A binder for maleate isomerase faces a chemically mixed site, where helices set aliphatic side chains beside charged ones and give way to a proline-rich loop. Covering the nonpolar surface also takes water from nearby polar groups, which then need other partners. The binder here is a nanobody, and each round introduces mutations into the working design, the best one so far. Structures and binding outcomes alike are computed, and nothing is measured.

Target sequence: MILPGPRVLATITPSGNTVVEAVTQAMLRAQPDVLPIFSRIAVHGAVDRFPDRYDLDGMLGAAELLSHAKPDVIVWNGSKGGIIGLDHDRDLVARITAATGVPATTSALVLEARLKARGPTRLGLITPYADAYQARLLDAFAGRGWVVSAESHLGLTDNLSYAAMPLERLRAQCEAVAPHCDVLLGWCTNCPVAALGPEVAGRPLWDATALGVEGGLALIPPPSAAG

Starting nanobody: QVQLVESGGGSAQPGGSLRLSCAVSGSTDYILWVGWFRQAPGKQRELVARIAYFVDYKNYADSVKGRFTISRDNGWNTVYLQSNSLKPEDSAVYYCNVRMIDGGSYRITDYWGQGTQVTVSS

The predicted pose of the binder on its target:
């Protein structure tokens, strides 16, 4: 048995999440030099509210606990940045780095970076959300200049129901949306869209949880150069 | 999947400059890093500089800090290494490297170019 390490990818996730840890561990099977560690922020109740800010004290508390393990990176792997706004994500990562000395990112900042790097992109948005939350998310994306050319949402309101969604239902959402977009985007870290793979129906599939893991991996320093 | 073509190598005088380019073609959706490595005769290949795809994080070997700058265009179609204040010990074959996640399995794969020679006269 070979244990992972010595690199450390630290992740903050909502306390009700059952997907981020599983997806992270699955993606890191191909990365034996990276050990995942996790901390959680308190999320109460089963009904998503329309968030307008982060719980900075909770986030910094979680980052503090993770910092005791001297990780190479700290990632907020949560999808609420899609609604809250990226200035809040930038402020969060700056505060984490100031408090811990560890570089940080979020799933939302990674999405922004990928869209900037790719250029004009028609997103096909896949979520489990109910109508009201989906509408707010679409408005937030539009306000950032991000084009959502097609979307599918499932009308769910409970985090555990998102996590329990059969993969065939998620694949069907992607298949319905794929003809009308350049890139499929799953935007709920409590929903296991990443399990469908990095491509569905001839389109790249980006997923909030996978983006967070990819962003964390990108920030881990390279091994020391051989002399 | 991804093809890499280096250019910009050649001869320079000590204290001179060269700008290396790496043209990246194919799917770039899952790139983690692009980097430059070099290998002098009889030596091991060493990291020179890298830039992370999703964030503006850059890392340099101690031997080139302050002299070399890695950059990229907005589309990540080209990655550059601006090599200033060149020294004879910078003489080597320079290789472009792309590290990415394989779309089918989430495996991390490295792609390498064929290399471009940099020669700094003594």
């Amino acid at each position: 048995m070979i244990l992972p390490g010595p690199r450390v990818l630290a992740t903050i996730t909502p306390s009700g999440n059952t997907v981020v840890e599983a997806v992270t561990q699955a993606m890191l099977r191909a990365q034996p030099d990276v050990l995942p560690i996790f901390s959680r922020i308190a999320v109460h109740g089963a009904v998503d509210r329309f968030p307008d800010r982060y719980d900075l004290d909770g986030m910094l508390g979680a980052a503090e606990l993770l910092s005791h393990a001297k990780p190479d990176v700290i990632v907020w792997n949560g999808s609420k940045g899609g609604i809250i706004g990226l200035d809040h994500d930038r402020d969060l990562v700056a505060r984490i780095t100031a408090a811990t000395g560890v570089p940080a990112t979020t799933s939302a900042l990674v999405l922004e970076a990928r869209l900037k790097a790719r250029g004009p992109t028609r997103l096909g948005l896949i979520t489990p959300y109910a109508d009201a939350y989906q509408a707010r998310l679409l408005d937030a994306f539009a306000g950032r200049g991000w084009v959502v050319s097609a979307e599918s949402h499932l009308g769910l309101t409970d985090n555990l129901s998102y996590a329990a969604m059969p993969l065939e239902r998620l694949r069907a959402q992607c298949e319905a949306v794929a003809p009308h977009c350049d890139v499929l985007l799953g935007w709920c870290t409590n929903c296991p869209v990443a399990a469908l793979g990095p491509e569905v129906a001839g389109r790249p599939l980006w997923d909030a949880t996978a983006l967070g893991v990819e962003g964390g991996l990108a920030l881990i320093p390279p091994p020391s150069a051989a002399g | 999947q991804v093809q890499l073509v280096e250019s910009g190598g050649g001869s320079a005088q000590p204290g001179g400059s060269l700008r290396l380019s790496c043209a990246v073609s194919g799917s770039t959706d899952y790139i983690l890093w692009v980097g430059w490595f070099r290998q002098a005769p009889g030596k091991q290949r060493e990291l020179v500089a890298r830039i992370a795809y999703f964030v503006d994080y850059k890392n340099y070997a101690d031997s080139v800090k302050g002299r070399f700058t890695i950059s990229r265009d907005n589309g990540w179609n080209t990655v550059y290494l601006q090599s200033n204040s060149l020294k004879p010990e910078d003489s080597a074959v320079y290789y472009c490297n792309v590290r990415m996640i394989d779309g089918g399995s989430y495996r991390i794969t490295d792609y390498w170019g064929q290399g471009t020679q940099v020669t700094v006269s003594s």

Numbering runs sequentially along each chain and follows no antibody scheme. The starting nanobody cannot be placed on the target with confidence.

Round 1 changes L to N at position 32 and W to R at position 33, both in CDR1. In silico, the pair should lower affinity. Two hydrophobic side chains become polar, but neither design has a reliable pose, so contacts cannot explain the result.

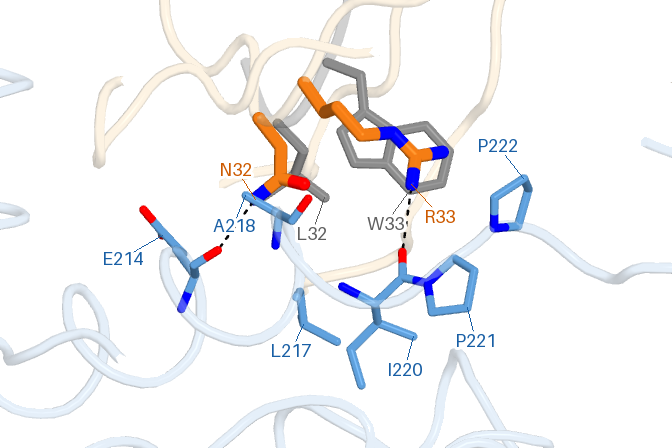
L to N at 32 and W to R at 33 near target L217, A218 and P222, with old side chains gray, new ones orange and target residues blue. These views use one predicted model apiece and draw its polar contacts as dashes; the text follows the consensus of the predictions, so the two can differ.

In round 2, the binder carrying D to N at position 29 (CDR1) and Y to I at position 106 (CDR3) is predicted to underperform the working design. A charge and an aromatic ring are lost together, and the binding geometry remains uncertain.

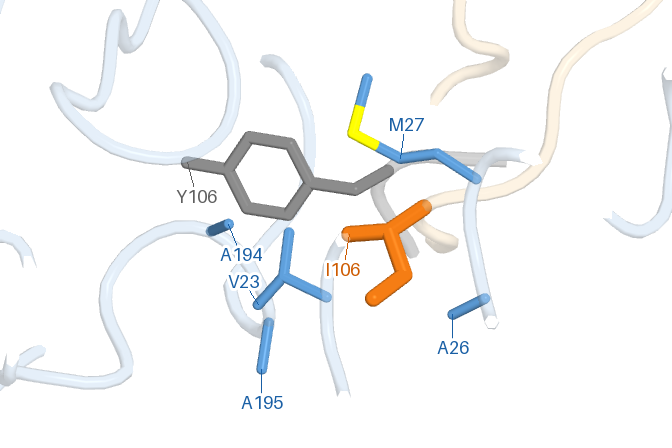
Y to I at 106 near target V23, A26 and M27, with the earlier binder superposed on the new pose.

With D to P at position 29 and Y to A at position 106 in round 3, the binder's hold is expected to loosen. Again there are no dependable contacts to interpret, and the starting sequence remains the working design.

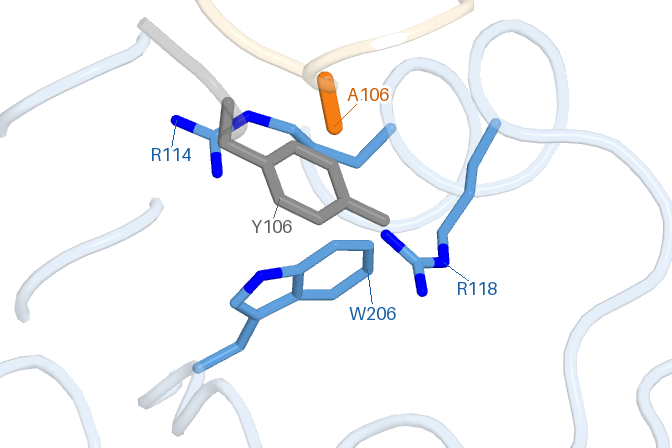
Y to A at 106 near target R114, R118 and W206, with the earlier binder superposed on the new pose.

Round 4 introduces F to L at position 54 (CDR2) and S to T at position 105 (CDR3), which in silico should raise affinity greatly. A defined pose emerges, with binder L54 against target V110, R114, E214 and G215, while binder T105 only grazes target A30. This suggests that leucine contributes more, although neither mutation is tested alone. Both are carried forward.

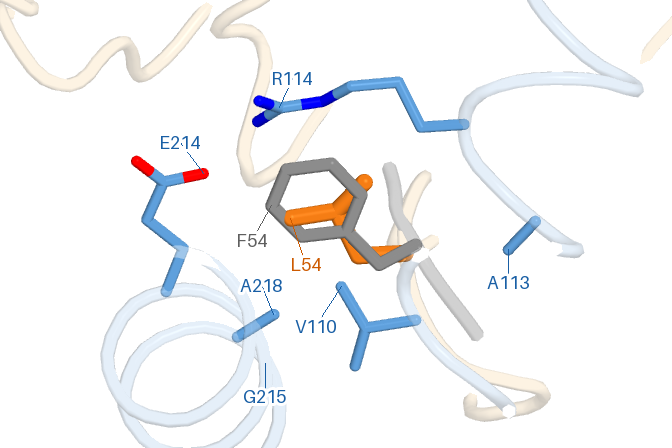
F to L at 54 among target V110, R114, E214 and G215.

The round 5 variant, with D to N at position 29 and Y to K at position 57 (CDR2), is predicted to bind far more weakly than the working design. Beforehand, binder D29 forms a salt bridge with target R118 and a backbone hydrogen bond to target R114, and binder Y57 rests on target L219. The variant has no reliable placement, plausibly because asparagine lacks the charge and lysine the flat packing surface.

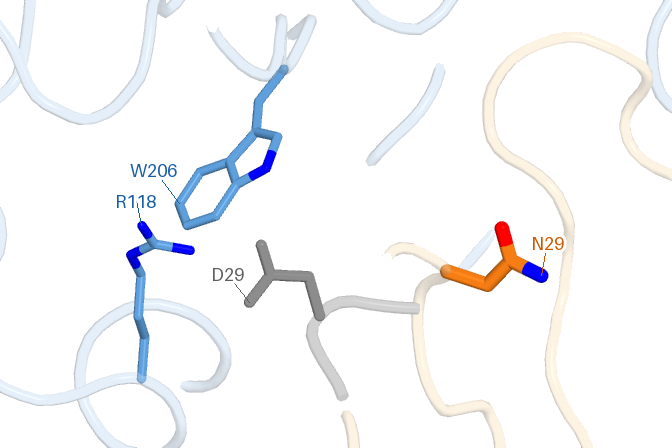
D to N at 29 near target R118 and W206, with the variant superposed on the earlier pose.

Given L to F at position 54 and V to I at position 55 in round 6, the modelled hold loosens sharply. Binder residue 54 exchanges target R114 for A113 and A218. Binder residue 55 keeps target T105 and L219 but loses G215 and A218. The larger pair may fit the helices less well, despite a new hydrogen bond from binder R50 to the backbone of target A218.

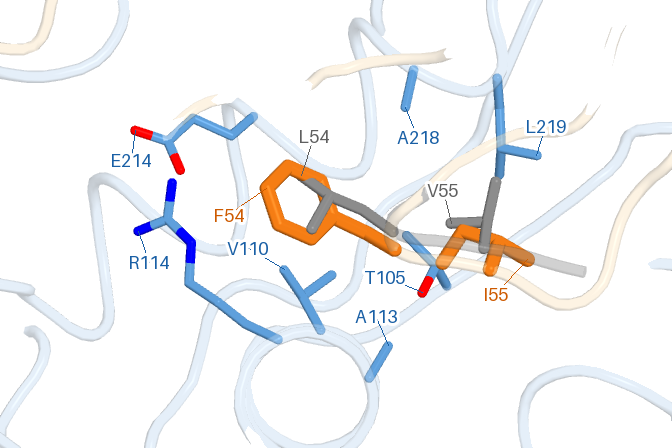
L to F at 54 and V to I at 55 near target T105, V110, A218 and L219.

Round 7 changes D to E at position 29 and I to L at position 101 (CDR3), and computed affinity rises. Binder E29 keeps the salt bridge to target R118 and, in place of the backbone hydrogen bond, lies against target R114, perhaps helped by its extra methylene. Binder residue 101 still meets target E214, which binder Y30 leaves. Binder L32, L47 and R50 gain contacts with target L217, P222 and the L219 backbone, respectively. Both mutations are kept.

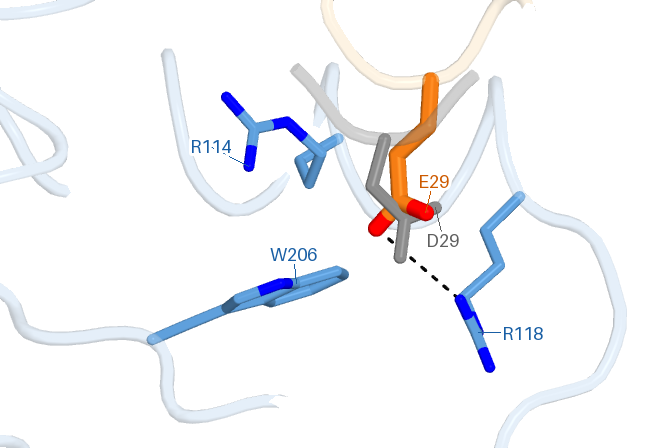
D to E at 29 beside target R114, R118 and W206.

In round 8, the binder bearing E to P at position 29 and L to F at position 101 is predicted to fall far short of the working design. Its pose is unresolved. Proline cannot pair with target R118, and phenylalanine may be too bulky where leucine meets target E214.

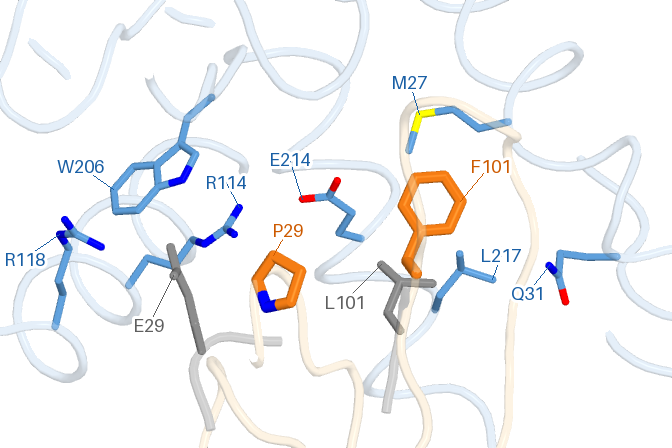
E to P at 29 and L to F at 101 with target R114, R118, E214 and L217.

When round 9 restores earlier residues through E to D at position 29 and L to F at position 54, the hold is expected to weaken. The salt bridge survives, but binder residue 54 shifts from target V110, E214 and A218 to A113 and R114. Binder W33 also loses target A218, and binder V55 loses target T105, consistent with the ring disturbing nearby packing.

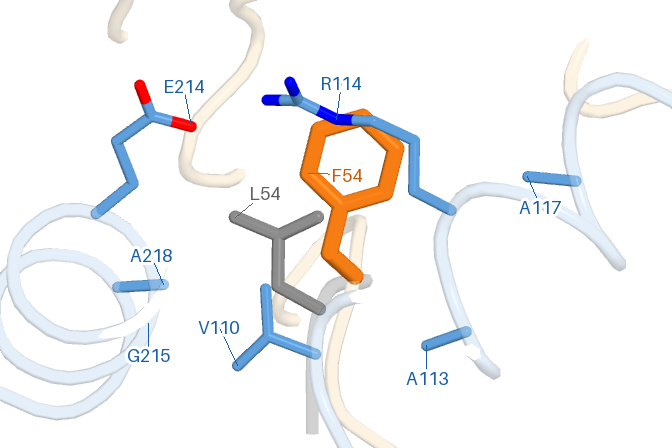
L to F at 54 among target V110, A113, R114 and E214.

Round 10 makes L to Q at position 32 and L to I at position 101, which in silico should lower affinity substantially. No trustworthy pose remains. Binder L32 ordinarily covers target L217 and A218, a nonpolar patch ill suited to an amide. Since isoleucine at 101 supports a pose in earlier designs, glutamine is the likelier cause.

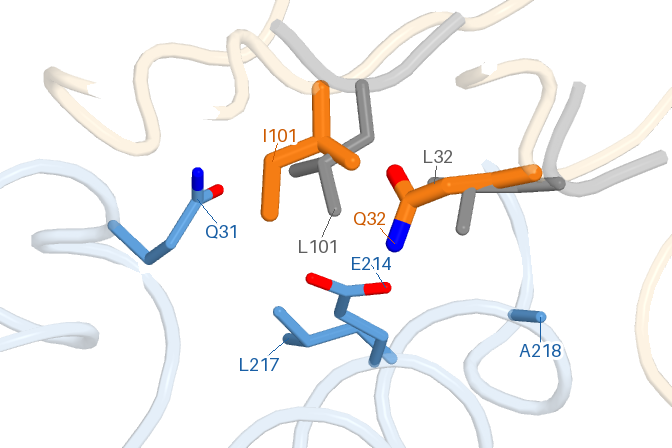
L to Q at 32 and L to I at 101 near target E214, L217 and A218.

The round 11 binder, carrying V to Y at position 55 and R to W at position 99 (CDR3), roughly matches the working design in predicted binding. Binder Y55 adds hydrogen bonds to target T105 and the G215 backbone, and binder W99 lies against target P222 and P223, which arginine only skims. Binder W33 gains hydrogen bonds to the target backbone, but binder L32, L47 and R50 give up their round 7 gains. These changes may cancel, and neither mutation is retained.

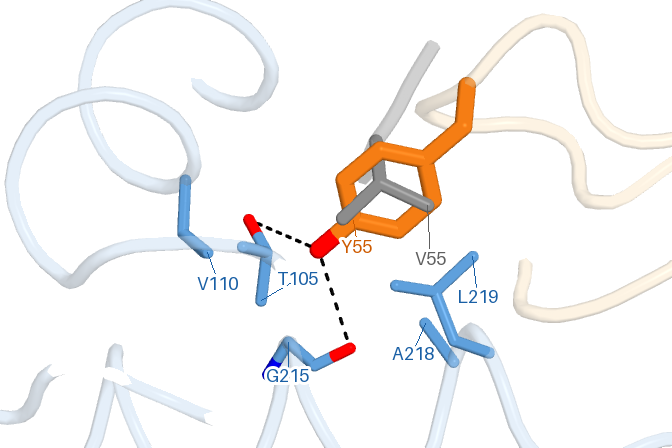
V to Y at 55 near target T105, G215 and L219.

With Y to E at position 57 and I to L at position 108 (CDR3) in round 12, the hold is expected to loosen greatly. In the working design, binder Y57 covers target P103 and L219, and binder I108 meets target Q31. The variant cannot be placed reliably, possibly because a carboxylate is costly to bury against proline and leucine.

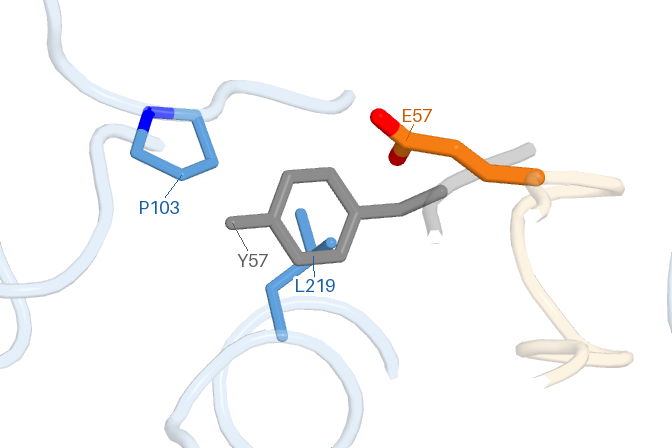
Y to E at 57 beside target P103 and L219.

Round 13 changes K to T at position 58 (CDR2) and G to A at position 104 (CDR3). In silico, these should raise affinity. Binder A104 settles against target P198, which glycine scarcely reaches, so the added methyl may help. Binder residue 58 has no persistent contact in either form, leaving any contribution unexplained. Both mutations join the working design.

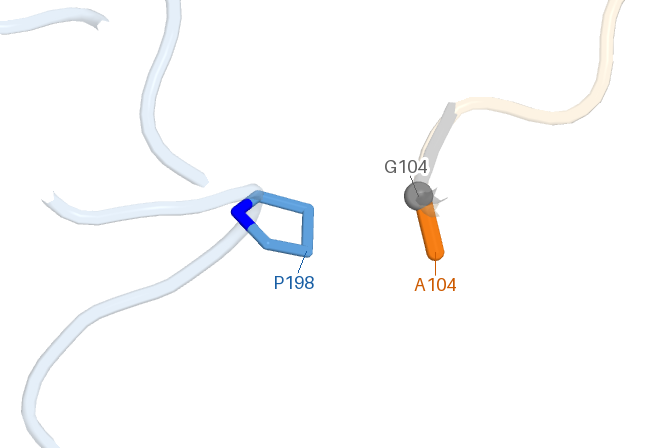
G to A at 104 beside target P198.

In round 14, the variant with Y to I at position 53 (CDR2) and R to Y at position 99 is predicted to underperform the working design. Binder residue 53 remains peripheral, while binder Y99 engages target P222 as framework residues F37 and L47 of the binder lose it. Binder L32 also loses target L217. These losses appear to outweigh new contacts made by binder E29 and W33.

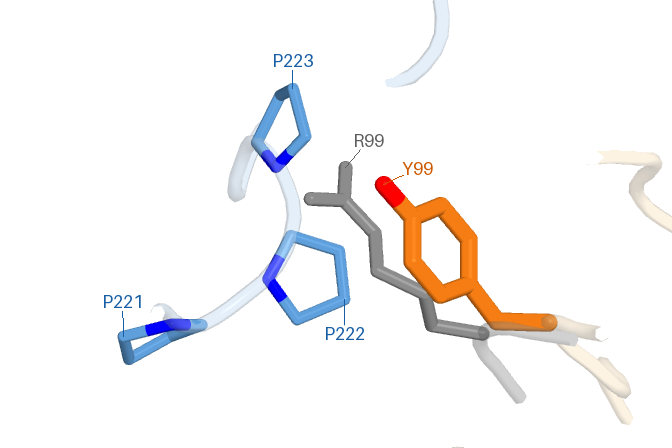
R to Y at 99 near target P221, P222 and P223.

Once L to F at position 32 and A to F at position 52 (CDR2) are present in round 15, the modelled hold weakens drastically. Both original side chains lie by target A218, so two added rings may crowd the same spot, although the variant offers no dependable pose to confirm this.

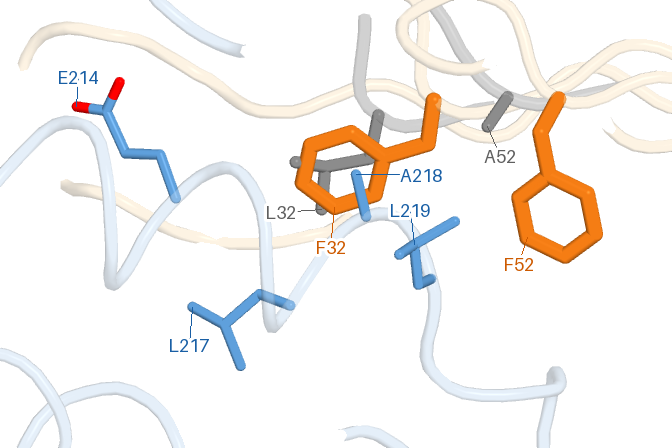
L to F at 32 and A to F at 52 near target L217, A218 and L219.

Round 16 introduces Y to W at position 30 (CDR1) and L to I at position 32, and computed affinity falls steeply. Binder residue 30 still contacts target R114, but binder I32 keeps only target A218 and misses L217. Binder F37 and L47 also lose target P222. Even conservative changes in shape may therefore shift how the nanobody sits.

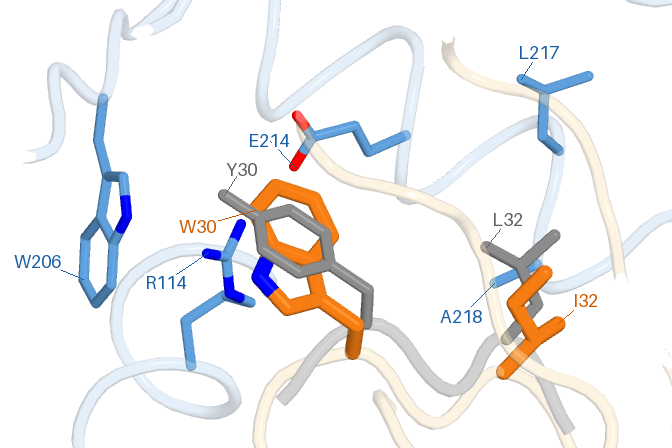
Y to W at 30 and L to I at 32 near target R114, L217 and A218.

The best design overall comes from round 13 and combines the mutations of rounds 4, 7 and 13. It is predicted to bind far better than the starting nanobody, and its interface is modelled with moderate confidence.

Final nanobody: QVQLVESGGGSAQPGGSLRLSCAVSGSTEYILWVGWFRQAPGKQRELVARIAYLVDYTNYADSVKGRFTISRDNGWNTVYLQSNSLKPEDSAVYYCNVRMLDGATYRITDYWGQGTQVTVSS

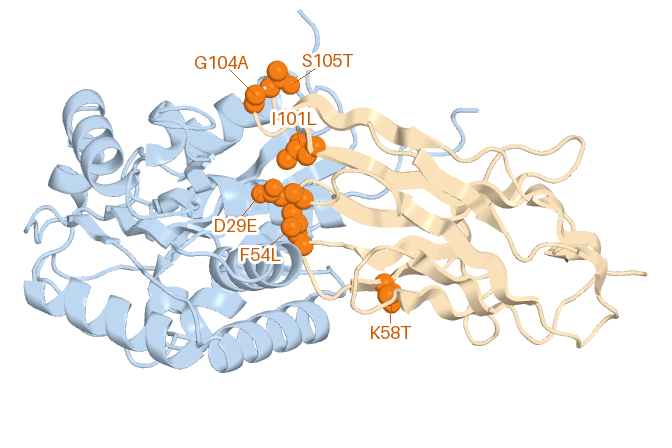
The final complex, with the target pale blue, the binder pale orange and side chains that differ from the start as orange spheres.

The predictions favor closely fitted nonpolar packing supported by an acidic residue, although paired mutations make each positional preference an inference. At binder position 29 they favor a carboxylate, with glutamate bridging target R114 and R118 in the final model. Leucine suits binder position 32, over target L217 and A218, and position 54, against target V110, R114 and E214. Binder V55 and Y57 cover target L219, while binder W33, F37 and L47 gather around target P222 and binder R50 hydrogen bonds to the nearby backbone. In CDR3, binder L101, A104, Y106 and I108 meet target E214, P198, M27 and Q31, respectively.

The predictions disfavor variants that remove the charge at binder position 29, replace leucine at 32, put phenylalanine at 54 or place a charge at 57. Aromatic residues at 99 bring no net predicted gain in the pairs tried, where new contacts come with the loss of existing ones.